Mutating a minibinder against a GFA family protein

A lone phenylalanine is the only aromatic residue in this site on a GFA family protein from Burkholderiaceae, a surface otherwise rich in alanine, glycine and proline.

Target sequence: MDNTVYRGSCLCGGVKLSLAAGPLAVALCHCQHCQKQSGSAFSAAMIVPAAAVEIDGTLSEFIDTSDSGQAVSRRFCGVCGSPVQTASAATDAQGITVIKAGLMDLPSMPAPQMQIYCDRAVSWMPDLPGTARFDRMPPAAESPSKE

Starting 94-residue binder: GSEEKEEKLKKFVRKNLEELKERLMELIDEGEEKGESIAEVERKFDDILQAAAQKLFDYARKHGLQKYVADVLMKVLEVRKEVVEELKERRRRN

The two are predicted to dock like this:
Amino acid sequence: MDNTVYRGSCLCGGVKLSLAAGPLAVALCHCQHCQKQSGSAFSAAMIVPAAAVEIDGTLSEFIDTSDSGQAVSRRFCGVCGSPVQTASAATDAQGITVIKAGLMDLPSMPAPQMQIYCDRAVSWMPDLPGTARFDRMPPAAESPSKE
Amino acid sequence: GSEEKEEKLKKFVRKNLEELKERLMELIDEGEEKGESIAEVERKFDDILQAAAQKLFDYARKHGLQKYVADVLMKVLEVRKEVVEELKERRRRN
């Protein structure tokens, strides 16, 4: 009964999404690709198991190259432009996907645990105490295996 | 010292990941008894995984060790991957 179902939609409503539970983590990404794609000083990204996400509607796709040289699928509503989902070979291998937190309707956007690409953050960015700050990608996310 | 806090975090993470895995494995058994689909069982995993991740993040944050949040997340995801693979394998054998 107390399980939260996160529901969201793009600006025009043509893409709807739901998460069976809250995200595993929320990260703010300050890289310039995210700044440009979001039209914002940063992107707020929910890290979720791919199996937990239901997306209804049609997504358009832009294949981008990240600062690390990796192909990144940036999916959005082709009608209203709302960014919806980001995926890559790395997230696929981990069984996760990234959902843009700004799509969520209720009741509040989840607070972030970490900030990445902080070396690109705008100089006027307010302090967010308690978050883990990384100048680029966290080492664990770049090399999940340590043998 | 800081080494002492890091060791306590490692122990806390290890204990909670063991408990998490045990709980997820119980859900596999319960789902089999109830005739639940793989998708139904996986949805139950996600609530428990989310709660476990937040508990571990809160502990790290409370002790000034939030720099380890990404490592903790990866470990939670590793547990999920292992348990999902076990669920699928058991259902193939049945």

Every structure and binding effect described here was computed, and none was measured. The binder met the target with helix 2 (interface positions 46 to 61) and helix 3 (66 to 77). Mutations always refer to the binder, and each candidate was built on, and compared with, the best design so far.

With R43I+D47E+R61D+A70E, the binder was expected to bind much less tightly. I43 packed on target A20 and E70 moved from target P138 to F134, but D61 only grazed target G130, and binder Q54 lost its hydrogen bond to the target L24 backbone. New carboxylates may have suited this largely nonpolar surface poorly.

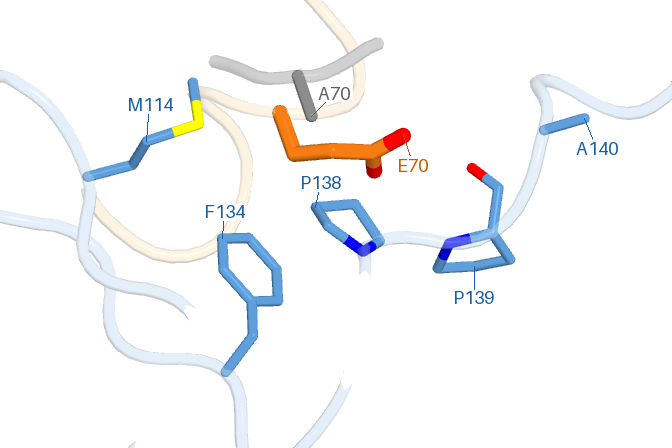
A70E near target F134 and P138, with the old side chain gray, the new one orange and target residues blue. The close-ups each come from a single predicted structure, whose polar contacts are dashed; the discussion ignores those that don't recur across predictions.

Once Q66S was introduced, the modelled binder held the target more loosely. Glutamine had lain across the target's G130, T131 and A132 loop, whereas serine only hydrogen bonded to the G130 backbone. That bond apparently did not repay the lost packing.

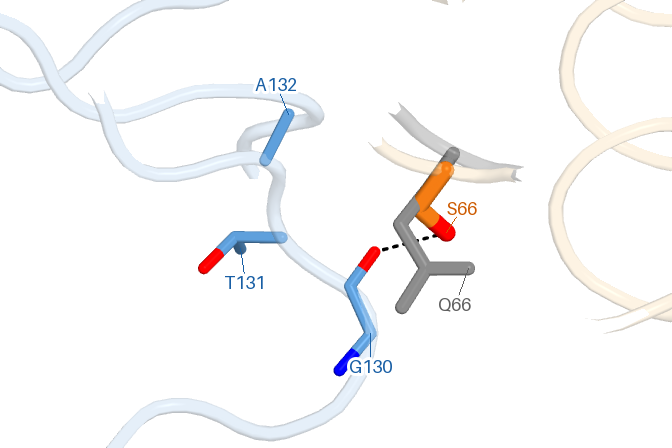
Q66S beside target G130, T131 and A132.

The E78D form was predicted to perform on a par with the best design so far. This helix 3 glutamate had no steady contact, and aspartate only brushed target Q94, so little was at stake. It was not kept.

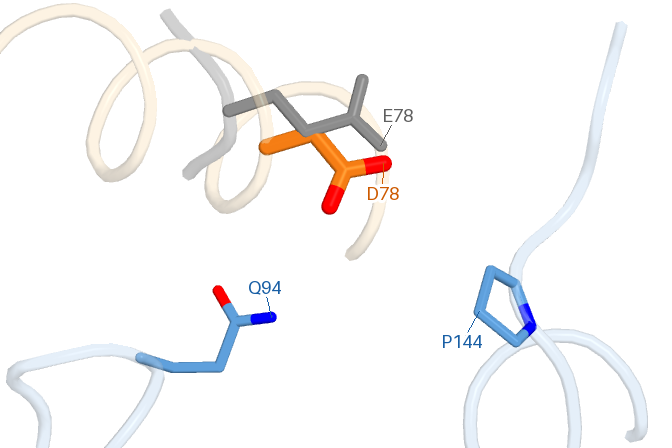
E78D with target Q94 and P144.

For A53S, expected binding was about level with the starting design's. Both small side chains just reached target L24 from helix 2, and the hydroxyl added no evident interaction. Alanine stayed.

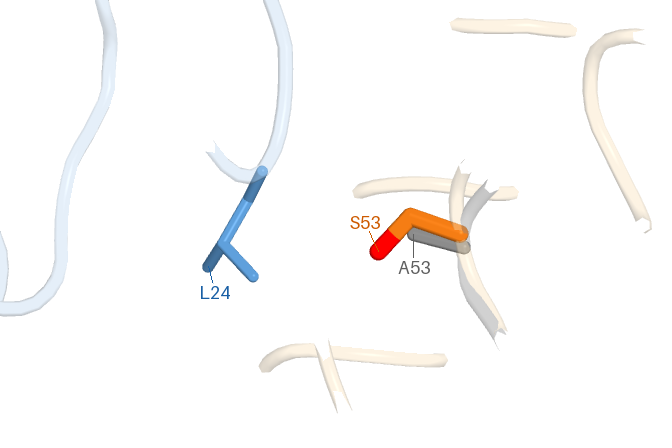
A53S next to target L24.

With A39K+F57Y, the binder was expected to bind more tightly. K39, at a previously idle helix 2 position, formed a salt bridge with target E54. Y57 kept phenylalanine's packing on target Q113 and hydrogen bonded to the target L24 backbone, while binder Q54 lost its bond there. A tyrosine hydroxyl can satisfy an exposed strand backbone, though either mutation could have supplied the gain. Both were carried forward.

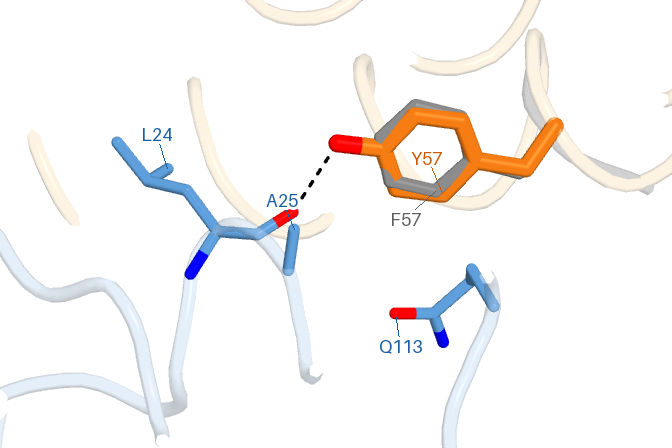
F57Y with target L24, A25 and Q113.

Once A53G+R80F went in, predicted binding became much looser. The complex could not be modelled reliably, leaving the new contacts unknown. Binder R80 had rested on target P49, and glycine tends to destabilize helices, so either change was suspect.

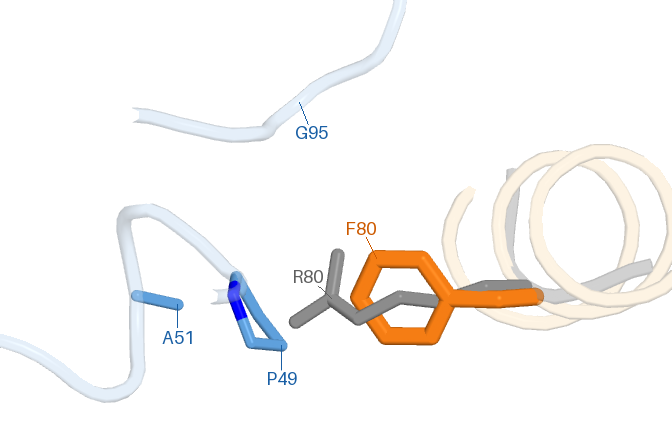
R80F laid onto the earlier design's pose, near target P49, A51 and G95.

The E42F+Q66H+K67W+D71M form was predicted to perform far worse than the best design so far. All the original residues had touched the target only lightly, at A51, the G130 loop, F134 and A140. With no trustworthy placement of this variant, the cause stayed unclear.

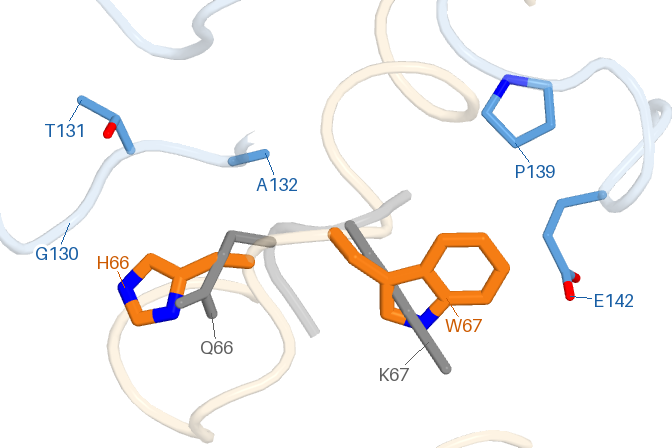
Q66H and K67W with target G130, T131, A132 and P139.

For R61M+K67E, expected binding was much weaker. R61 had packed on target G130, and K67 had skimmed target A132 and F134. Losing positive charge here may have mattered, but the binding arrangement was too uncertain to tell.

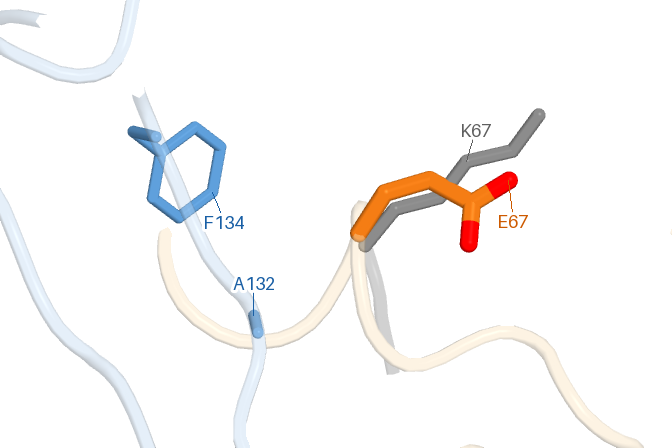
K67E laid onto the earlier design's pose, near target A132 and F134.

With D47N, the binder was expected to bind more tightly. Aspartate had hovered near target V5, A20 and A21, while asparagine hydrogen bonded to the A20 backbone and packed on A21. An amide can donate to a backbone carbonyl, which a charged carboxylate cannot, and that probably explained the gain. N47 was kept.

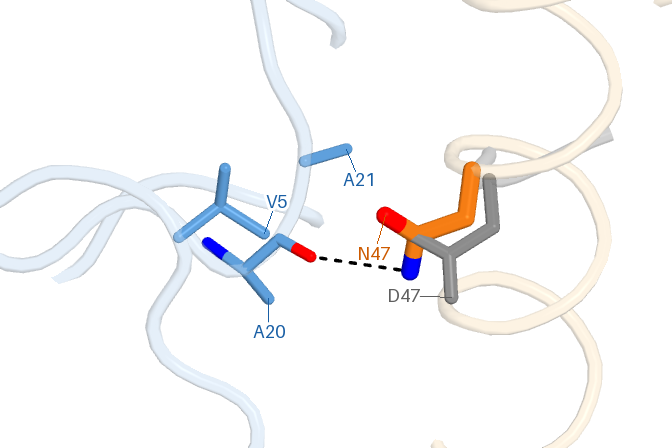
D47N beside target V5, A20 and A21.

Once K11E+E42I+Q54M+K81M was introduced, the modelled binder held the target more tightly. M54 packed on target Q113, which glutamine had by then only brushed. I42 had less contact with target A51 than before, M81 just reached target A93 and Q94, and position 11 stayed off the interface. Binder R43 traded a salt bridge with target E54 for packing on target N3. Methionine packing was a plausible contributor, but was never isolated. The whole set was retained.

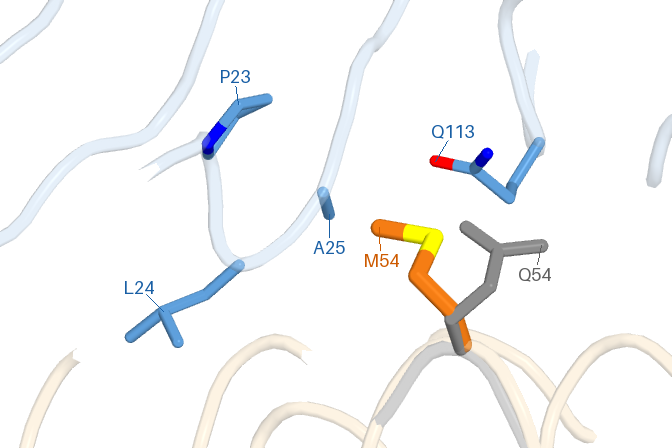
Q54M with target P23, L24, A25 and Q113.

The D46Y+D71E form was predicted to perform worse than the best design so far. Aspartate 46 had packed on target P49, whereas tyrosine also spread over A20, A21, A51 and A52 and bonded to the A51 backbone. However, binder R43 lost its packing and N47 its hydrogen bond, suggesting that the ring displaced useful neighbors. Position 71 still only grazed target A140.

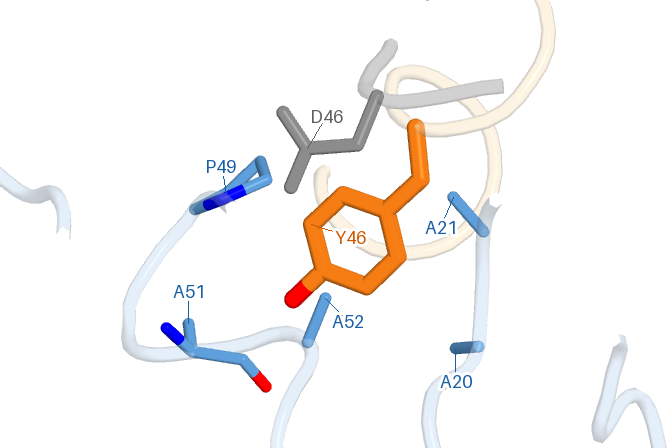
D46Y among target A20, A21, P49, A51 and A52.

For R43M+Y57F, expected binding was weaker. M43 kept target N3 but let go of A20. F57 still packed on target A25 and Q113 but could not bond to the L24 backbone. This supported a role for the hydroxyl, although the two losses could not be separated.

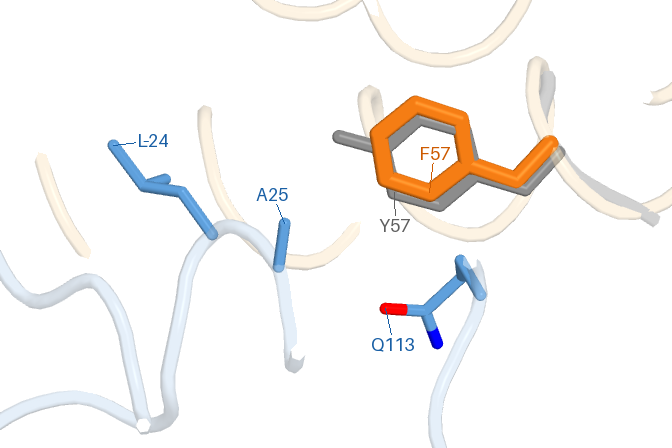
Y57F with target L24, A25 and Q113.

With Q50Y, the binder was expected to bind about as tightly as before. The ring extended glutamine's contact with target G22 to P23, but binder M54 came off target Q113. The gain and loss may have cancelled, and Q50 stayed.

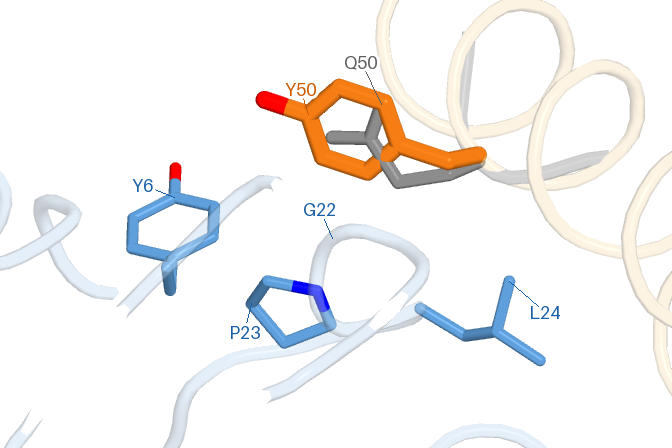
Q50Y near target G22, P23 and L24.

Once Q66S+A70M+D71K+K75E went in, predicted binding became much looser. S66 packed on target A132 instead of G130 and T131, and M70 kept target P138 and reached M114 but left F134. Positions 71 and 75 lost their faint contacts. Q66S had already been unfavorable alone, and extra bulk at 70 may have compounded it.

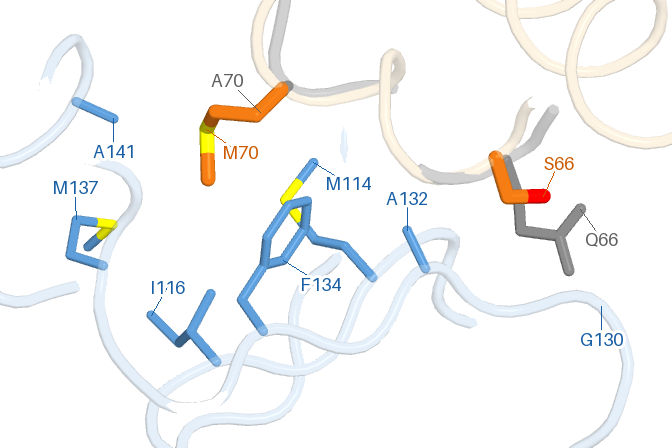
A70M and Q66S near target M114, G130, A132 and F134.

The I38E+L77I form was predicted to perform better than the best design so far. Position 38 had no steady contact either way. I77 kept leucine's packing on target I96 and added Q94, while binder R80 and M81 settled onto target P49 and Q94. The branched side chain may have seated helix 3 better, though an indirect effect of E38 remained possible. Both were carried forward.

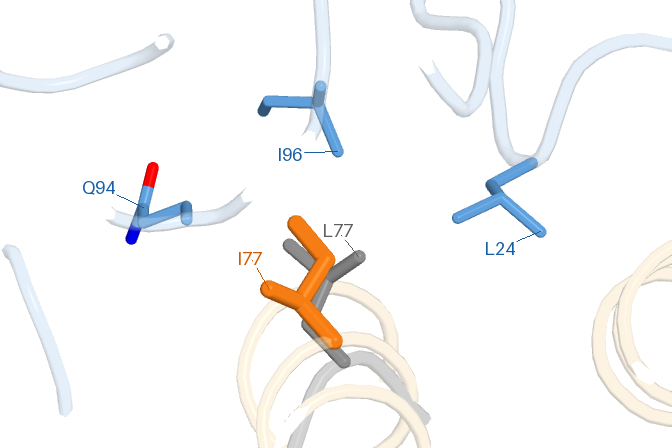
L77I with target L24, Q94 and I96.

For R43E+N47A+R61Y+D71E, expected binding was weaker. E43 hydrogen bonded to target N3, Y61 bonded to the target Q113 and G130 backbones, and E71 packed on target A140. But A47 lost asparagine's hold on target A20 and A21, and binder Q66 slipped off target T131. Those losses may have outweighed the new bonds.

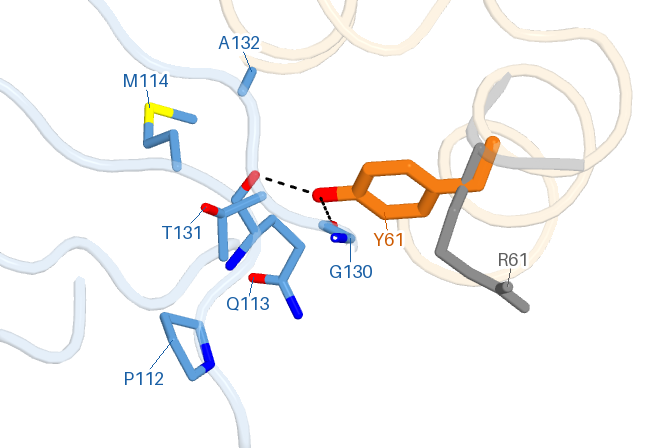
R61Y near target Q113, G130 and T131.

With A53F+A70Y, the binder was expected to bind much less tightly. F53 reached across target L24, A25 and Q113, and Y70 exchanged target M114 for M137. Meanwhile, binder N47 and Y57 lost their bonds to the target A20 and L24 backbones. Large rings replacing alanines probably pushed the helices out of position.

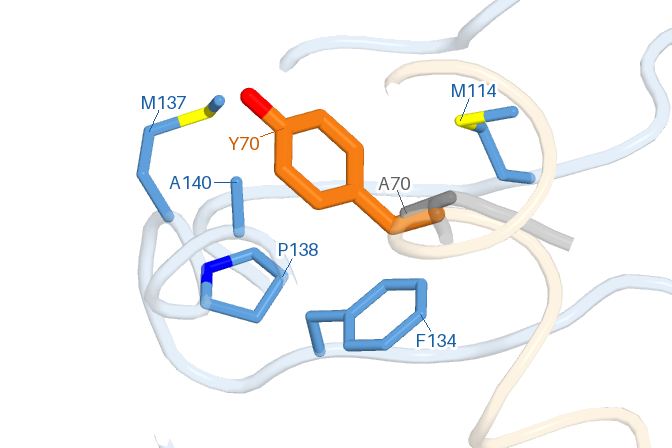
A70Y with target M114, F134, M137 and P138.

The best design overall was therefore the I38E+L77I candidate, which carried K11E+I38E+A39K+E42I+D47N+Q54M+F57Y+L77I+K81M. It had a confidently modelled interface and was predicted to bind far better than the start.

Final sequence: GSEEKEEKLKEFVRKNLEELKERLMELIDEGEEKGESEKEVIRKFDNILQAAAMKLYDYARKHGLQKYVADVLMKVIEVRMEVVEELKERRRRN

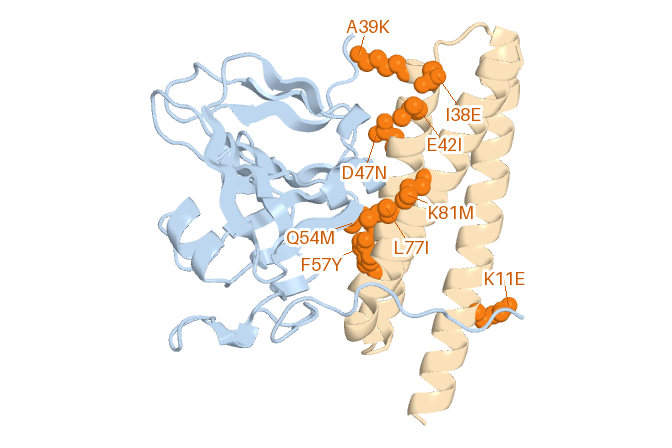
The final complex, with the target pale blue, the binder pale orange and side chains that differ from the start as orange spheres.

For this target, the predictions favor a close fit with well-placed backbone hydrogen bonds. On helix 2, that means asparagine at 47 for target A20 and tyrosine at 57 for target L24, supported by K39 opposite target E54 and M54 on target Q113. On helix 3, they favor glutamine over serine at 66 along the target's G130 loop, alanine at 70 against target M114, F134 and P138, and aliphatic residues at 73 and 77 against target L24, A25 and I96. Only the preferences at 47 and 66 were established by single mutations.

The predictions argue against bulk at 46, 53 and 70, and against replacing binder R43 or R61, although all those changes came in combinations. Positions 50 and 78 tolerated the substitutions tried, as did 53 with serine. Extra contacts tended not to pay when they cost the backbone bonds already in place.